# A nanobody against the copper chaperone PCu(A)C

The target is PCu(A)C, a copper chaperone from Nevskia, and the sequence used may be a single domain of it. The site spans strands carrying target R61, L63, A64, E66, H127 and M133, along with loops at E83–P84 and A129–G132.

Target sequence: MPSRLTAACLAFATLLPFAASAHDYTTGKMKVLHPWTDPTPAGTASAPLRLRIVEIQADDRLLAAETPVAARIEVIPAAGDAEPGIALINGQDLKLGDEDARGGARLRLHGINTQLFFGREYPLNLHFAKAGMVEAGLIISDPE

Starting nanobody, 112 residues: EVQLVESGGGLVQAGGSLRLSCVASGITVSTAILAWYRQPPGNERDWVATILDDVIVYADSVKGRFTVSRDNAKNTLYLQMNSLEPEDTATYYCWDLRNNIWGQGTLVTVSS

Backbone model:
Amino acid sequence: MPSRLTAACLAFATLLPFAASAHDYTTGKMKVLHPWTDPTPAGTASAPLRLRIVEIQADDRLLAAETPVAARIEVIPAAGDAEPGIALINGQDLKLGDEDARGGARLRLHGINTQLFFGREYPLNLHFAKAGMVEAGLIISDPE
Amino acid sequence: EVQLVESGGGLVQAGGSLRLSCVASGITVSTAILAWYRQPPGNERDWVATILDDVIVYADSVKGRFTVSRDNAKNTLYLQMNSLEPEDTATYYCWDLRNNIWGQGTLVTVSS
């Protein structure tokens, strides 16, 4: 096996205790908090995906997200940001949601393929340009 | 099985140019999330650039000097490196983010 593959991948993973919270997903460079969306009736095609990223210790960009319960997740950059994806700025917390972050970045589920019941959790993969993939969970929850 | 094979590394003088190749098998380069990373001697691995679909994001240290492109017919990802500096000396790796598969790396040495 190319040992460099293992070493390179582990450089970002070796710092993370997953036991901090069921809905907190920590890398060595950031903490992804509580990804969630609303319960949806059958036939709903689209919904916001909300989350926070805190303890950001290096600039990065969220490029893509995937979940088995939607055909795609739209990554909407902040208004005026000419770079693709959603910027993560060292030392600056990020909140993504459907509230007016007008000019602000947000995520949106499209092609939802199952009814989303309160309390259910589904896989959610987040792909960052530098940090790589973060395996998280998408919680179906009421608005907070 | 996903495999990534880098090539094109070598010795080049500062100010010079070099093009690296990453030949993929087991995935389709046009739909993959692929990145270039580099590891300078004795240092941690540094991110260089990531490509997803037609979107390319570069590290600030290489922006304007390095260009990522693809040849879908050859299932190959490229890194064109211009205006090379001694600080660009590193082993360069191609990475498939979704499958967490790395290539073996190709060494680039930039002499002053």

Numbering runs sequentially along each chain, without an antibody scheme. All structures and binding outcomes here are computer predictions, not measurements.

At the start, the binder's framework residues Y37 and W47 meet the target's A129–K130 loop, CDR2 lies against target L63 and P84, and CDR3 reaches target G132 and E66. Each candidate makes one change to the nanobody and is compared with the reference, the best design up to that point.

## CDR3 and CDR2 on the target's strands and loops

Q: What does L97S do in CDR3?

A: Computed binding goes up sharply, and this candidate becomes the reference. Leucine packed against target G132, whereas serine hydrogen-bonds to target H127. The pose shifts, adding packing between binder R98 and target E66 and breaking the salt bridge from binder K63 to target E83. A small polar side chain probably suits the space beside the histidine better than a branched hydrocarbon.

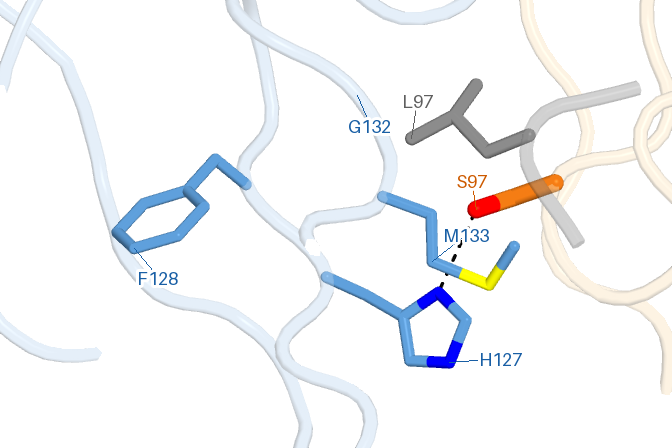
L97S near target H127 and G132, with the old side chain gray, the new one orange and target residues blue. The close-ups each come from a single predicted structure, whose polar contacts are dashed; the text counts only contacts that most of the models share.

Q: How does V57W fare in CDR2?

A: The predicted effect is positive, and the change is carried forward. In the shifted pose, valine touched only target A129. Tryptophan keeps that contact, extends over target R61, L63 and P84, and hydrogen-bonds to target E83. Binder I33 also gains packing on target L63, while binder T50 loses it and binder Y37 loses its bond to the target K130 backbone. A side chain larger than valine may cover this patch better.

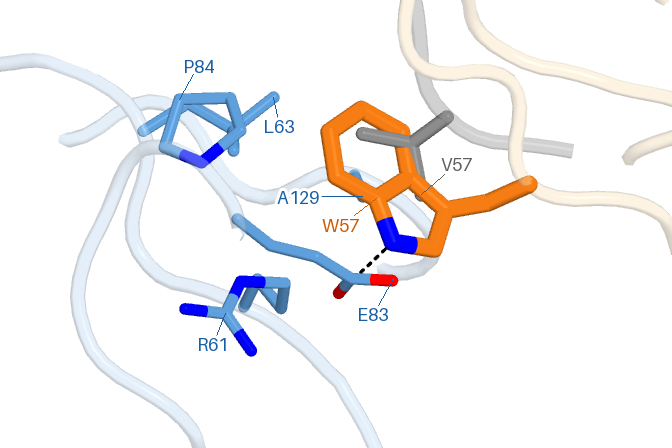
V57W among target R61, L63, E83, P84 and A129.

Q: What happens with S97K in CDR3?

A: Computed binding falls steeply, so serine stays. Serine's hydrogen bond to target H127 gives way to a complex that cannot be modelled reliably. Lysine may be too long here, or its charge hard to accommodate.

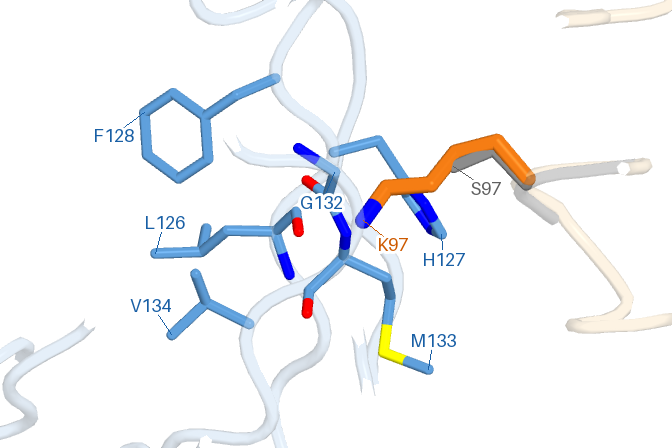
S97K laid onto the reference pose, near target H127, G132 and M133.

Q: And S97H at the same position?

A: The predicted effect is negative, and the reference holds. Histidine packs against target H127 and G132 but lacks serine's hydrogen bond. Binder Y37 regains its bond to the target K130 backbone, without making up the difference. Polarity alone seems insufficient, and the side chain probably needs to be small too.

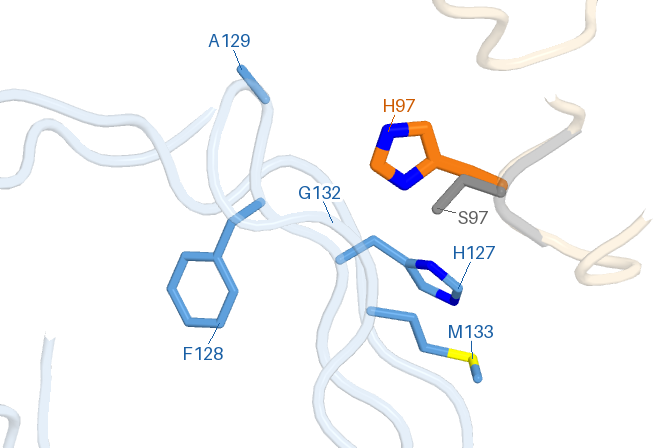
S97H beside target H127 and G132.

## Around target L63

Q: What follows from I33F in CDR1?

A: There is a large drop in computed binding, and isoleucine is kept. Isoleucine packs against target L63, but with phenylalanine no dependable pose emerges. Both are hydrophobic, so the likely trouble is the size and shape of the rigid ring.

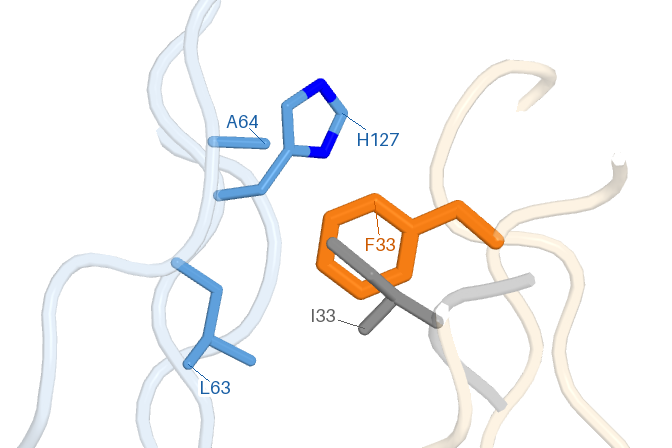
I33F near target L63, A64 and H127.

Q: What does L52M do in CDR2?

A: Computed binding stays about level, and the change is not adopted. Methionine touches target L63 and P84 just as leucine does. A flexible hydrophobic side chain of similar size appears to do the same job.

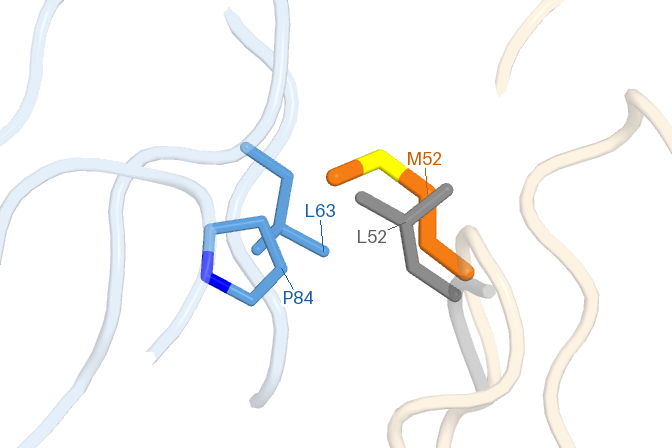
L52M beside target L63 and P84.

## CDR3 near target M133 and T6

Q: How does W95Y turn out in CDR3?

A: Computed binding goes up, making this the new reference. Tryptophan packed on target G132 and M133. Tyrosine stays against G132 and hydrogen-bonds to the M133 backbone. As the pose shifts, binder Y37 recovers its bond to the target K130 backbone, binder S97 adds packing on target H127, and binder W57 leaves target A129. A slimmer ring tipped with a hydroxyl may suit this exposed backbone, though the new pose could also contribute.

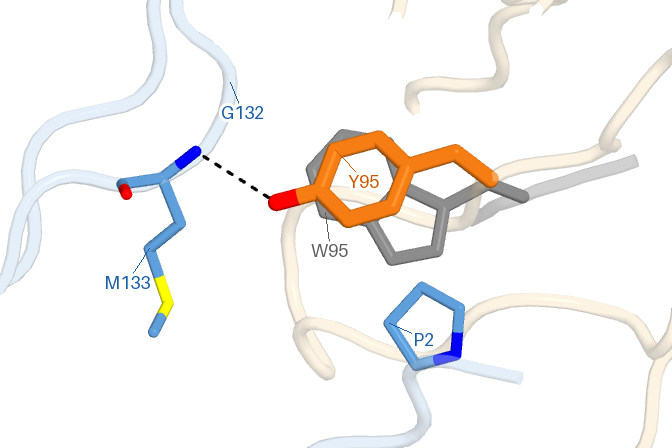
W95Y near target G132 and M133.

Q: What about N99K, further along CDR3?

A: The predicted effect is neutral, so asparagine remains. It only grazes target T6, and lysine finds no lasting partner. A position so loosely engaged probably has little to lose.

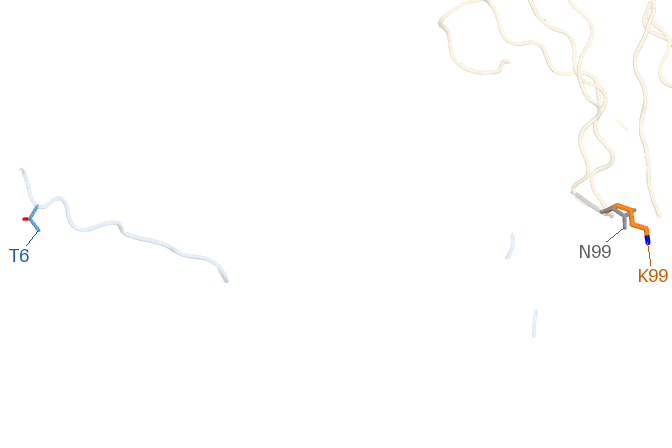
N99K near target T6.

## The CDR2 face

Q: What does L52M do now that binder position 95 is tyrosine?

A: Computed binding again hardly moves, and leucine stays. In this pose leucine touches only target L63, while methionine also reaches target P84. The added contact brings no evident advantage.

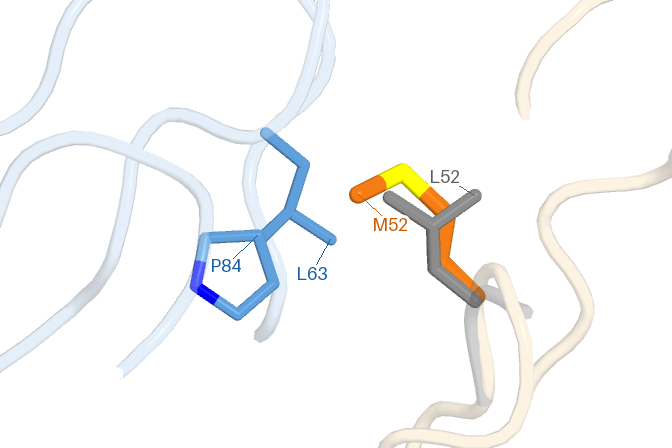
L52M with target L63 and P84.

Q: How does W57L compare in CDR2?

A: The prediction is essentially unchanged, and tryptophan is retained. Leucine keeps the packing on target R61 but gives up target L63, P84 and the hydrogen bond to target E83. The contacts do not explain why this costs so little, but the result suggests that the E83 bond is dispensable in this reference.

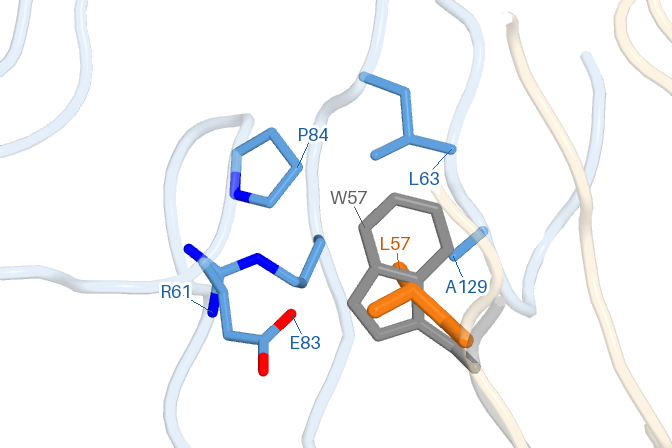
W57L among target R61, L63, E83 and P84.

Q: What is the effect of T50M in CDR2?

A: The predicted effect is strongly negative, and the change is dropped. Threonine packs on target A129 and hydrogen-bonds to its backbone, whereas methionine lies against target L63 in a shifted pose. Binder W57 loses target R61 and E83, and binder R98 loses target H127. The longer side chain, with no hydroxyl, probably removes an anchor and displaces the binder.

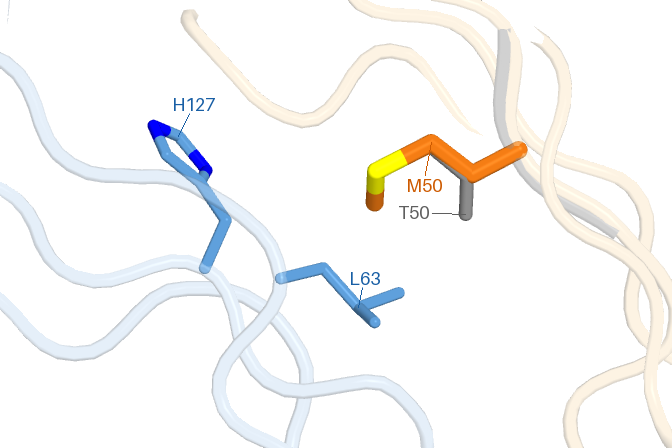
T50M near target L63 and H127, with the old binder laid onto the new pose.

## The rim and center of the interface

Q: What does N99Q do in CDR3?

A: Computed binding is much the same, leaving the reference in place. Glutamine keeps the amide on a longer side chain, yet forms no stable contact to replace asparagine's faint one with target T6. As with lysine, extra reach finds nothing to hold.

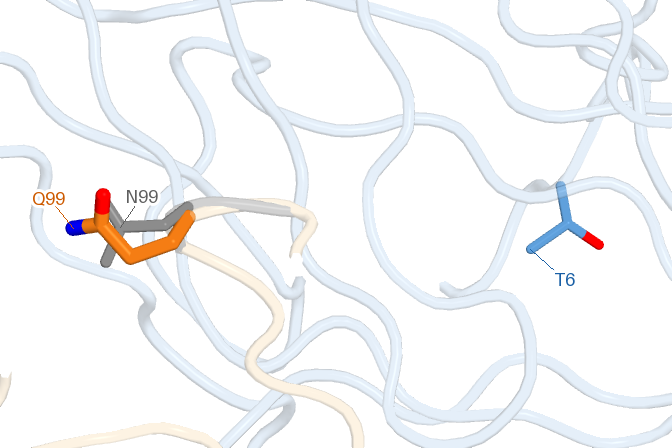
N99Q near target T6.

Q: How does V55I fare in CDR2?

A: No clear effect is predicted, so valine stays. Both side chains rest on target P84, and isoleucine's additional carbon finds no new partner.

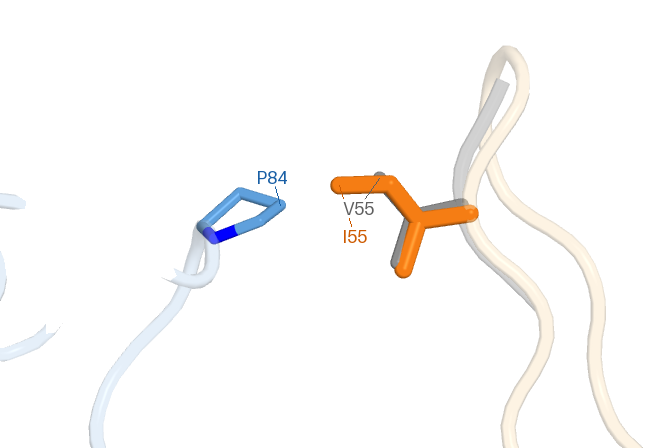
V55I against target P84.

Q: What happens with S97R in CDR3?

A: Computed binding goes down a long way, and serine is kept. In the reference, serine packs on target H127 and hydrogen-bonds to it through both side chain and backbone. Arginine yields no trustworthy pose. Together with leucine, histidine and lysine, it suggests that bulk here disrupts a close fit.

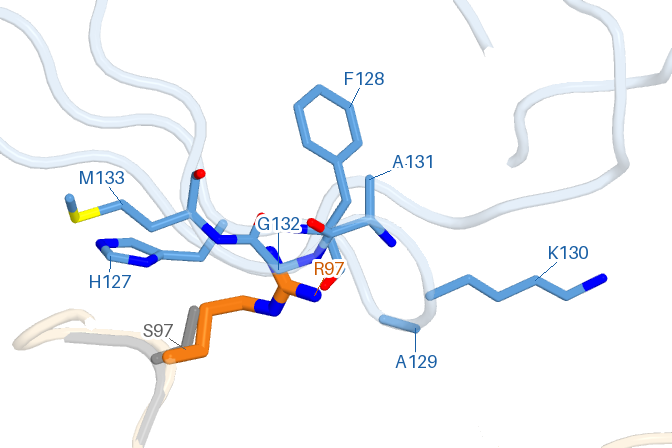
S97R laid onto the reference pose, near target H127, G132 and M133.

Q: And W57Y in CDR2?

A: The predicted effect is negligible, and the reference stands. Tyrosine still covers target R61 and L63 and adds target A129. It trades packing on target P84 and the bond to target E83 for a hydrogen bond to the P84 backbone. This patch seems to accept several large side chains, each in its own way.

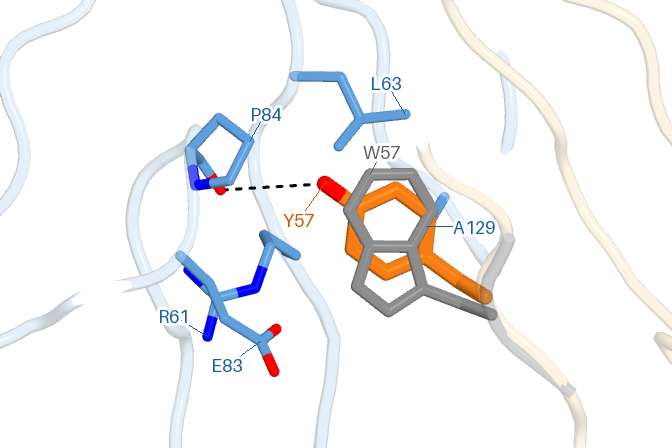
W57Y among target R61, L63, E83, P84 and A129.

Q: What does Y95A do in CDR3?

A: Computed binding goes down, so tyrosine remains. Alanine makes no consistent contact, losing both the packing on target G132 and the bond to the target M133 backbone. A methyl group is presumably too short to bridge the gap.

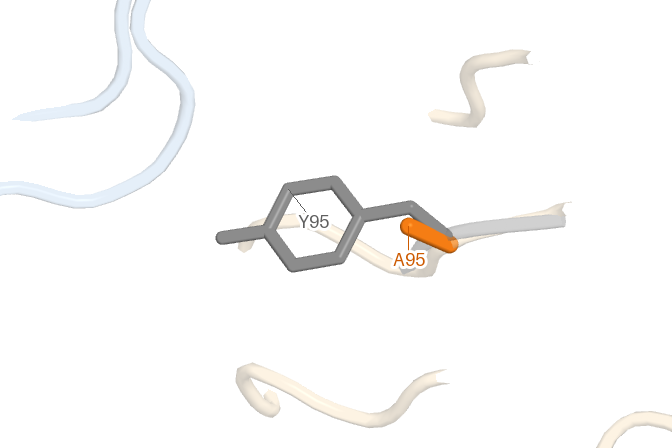
Y95A with the old binder laid onto the new pose, and no target residue close enough to draw.

Q: How does V55T turn out in CDR2?

A: Computed binding holds steady, and the change is not taken up. Threonine has nearly valine's shape and packs on target P84 in the same way. This contact appears to tolerate a hydroxyl in place of a methyl.

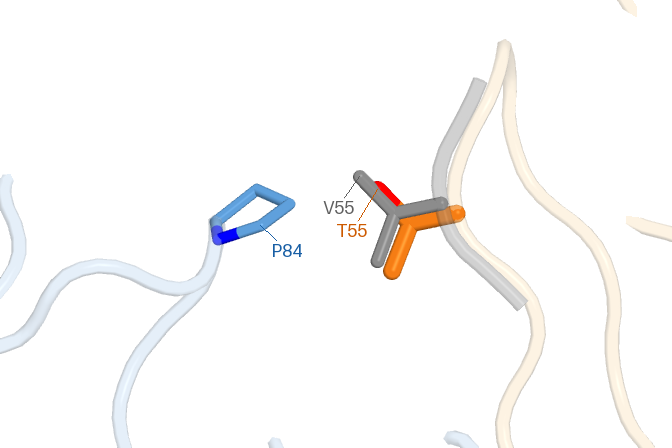
V55T against target P84.

## The whole interface

The best design carries L97S, V57W and W95Y. Its computed binding is far above that of the starting nanobody, and its interface is predicted with confidence.

Final sequence: EVQLVESGGGLVQAGGSLRLSCVASGITVSTAILAWYRQPPGNERDWVATILDDVIWYADSVKGRFTVSRDNAKNTLYLQMNSLEPEDTATYYCYDSRNNIWGQGTLVTVSS

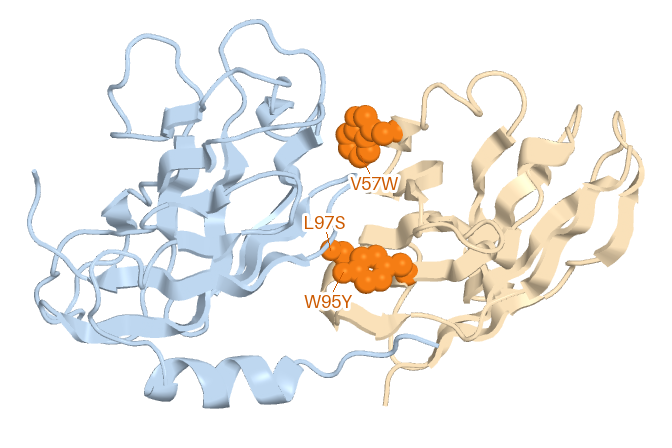
The final complex, with the target pale blue, the binder pale orange and the side chains that differ from the start as orange spheres.

## What this target wants from a binder

The predictions favor a close fit along target H127 to M133. Binder position 97 does best with a small polar serine bonded to target H127. Position 95 favors tyrosine, which lies on target G132 and bonds to the M133 backbone. Position 50 favors threonine, bonded to the target A129 backbone. Beside them, binder I33 supplies aliphatic packing on target L63 and H127.

Binder Y37 and W47 bond to the backbone of the target's A129–K130 loop, R98 forms a salt bridge with target E66, and N100 packs on target M133. These positions were never varied, so their importance is untested.

The predictions are more permissive elsewhere. Binder position 57, near target R61, prefers tryptophan to valine, with leucine and tyrosine about as good as tryptophan in the later reference. Position 52 accepts leucine or methionine, position 55 accepts valine, isoleucine or threonine, and position 99 is indifferent among asparagine, lysine and glutamine.

The predictions argue against larger side chains at binder position 97, whether hydrophobic or positively charged, and against phenylalanine at 33, methionine at 50 and alanine at 95.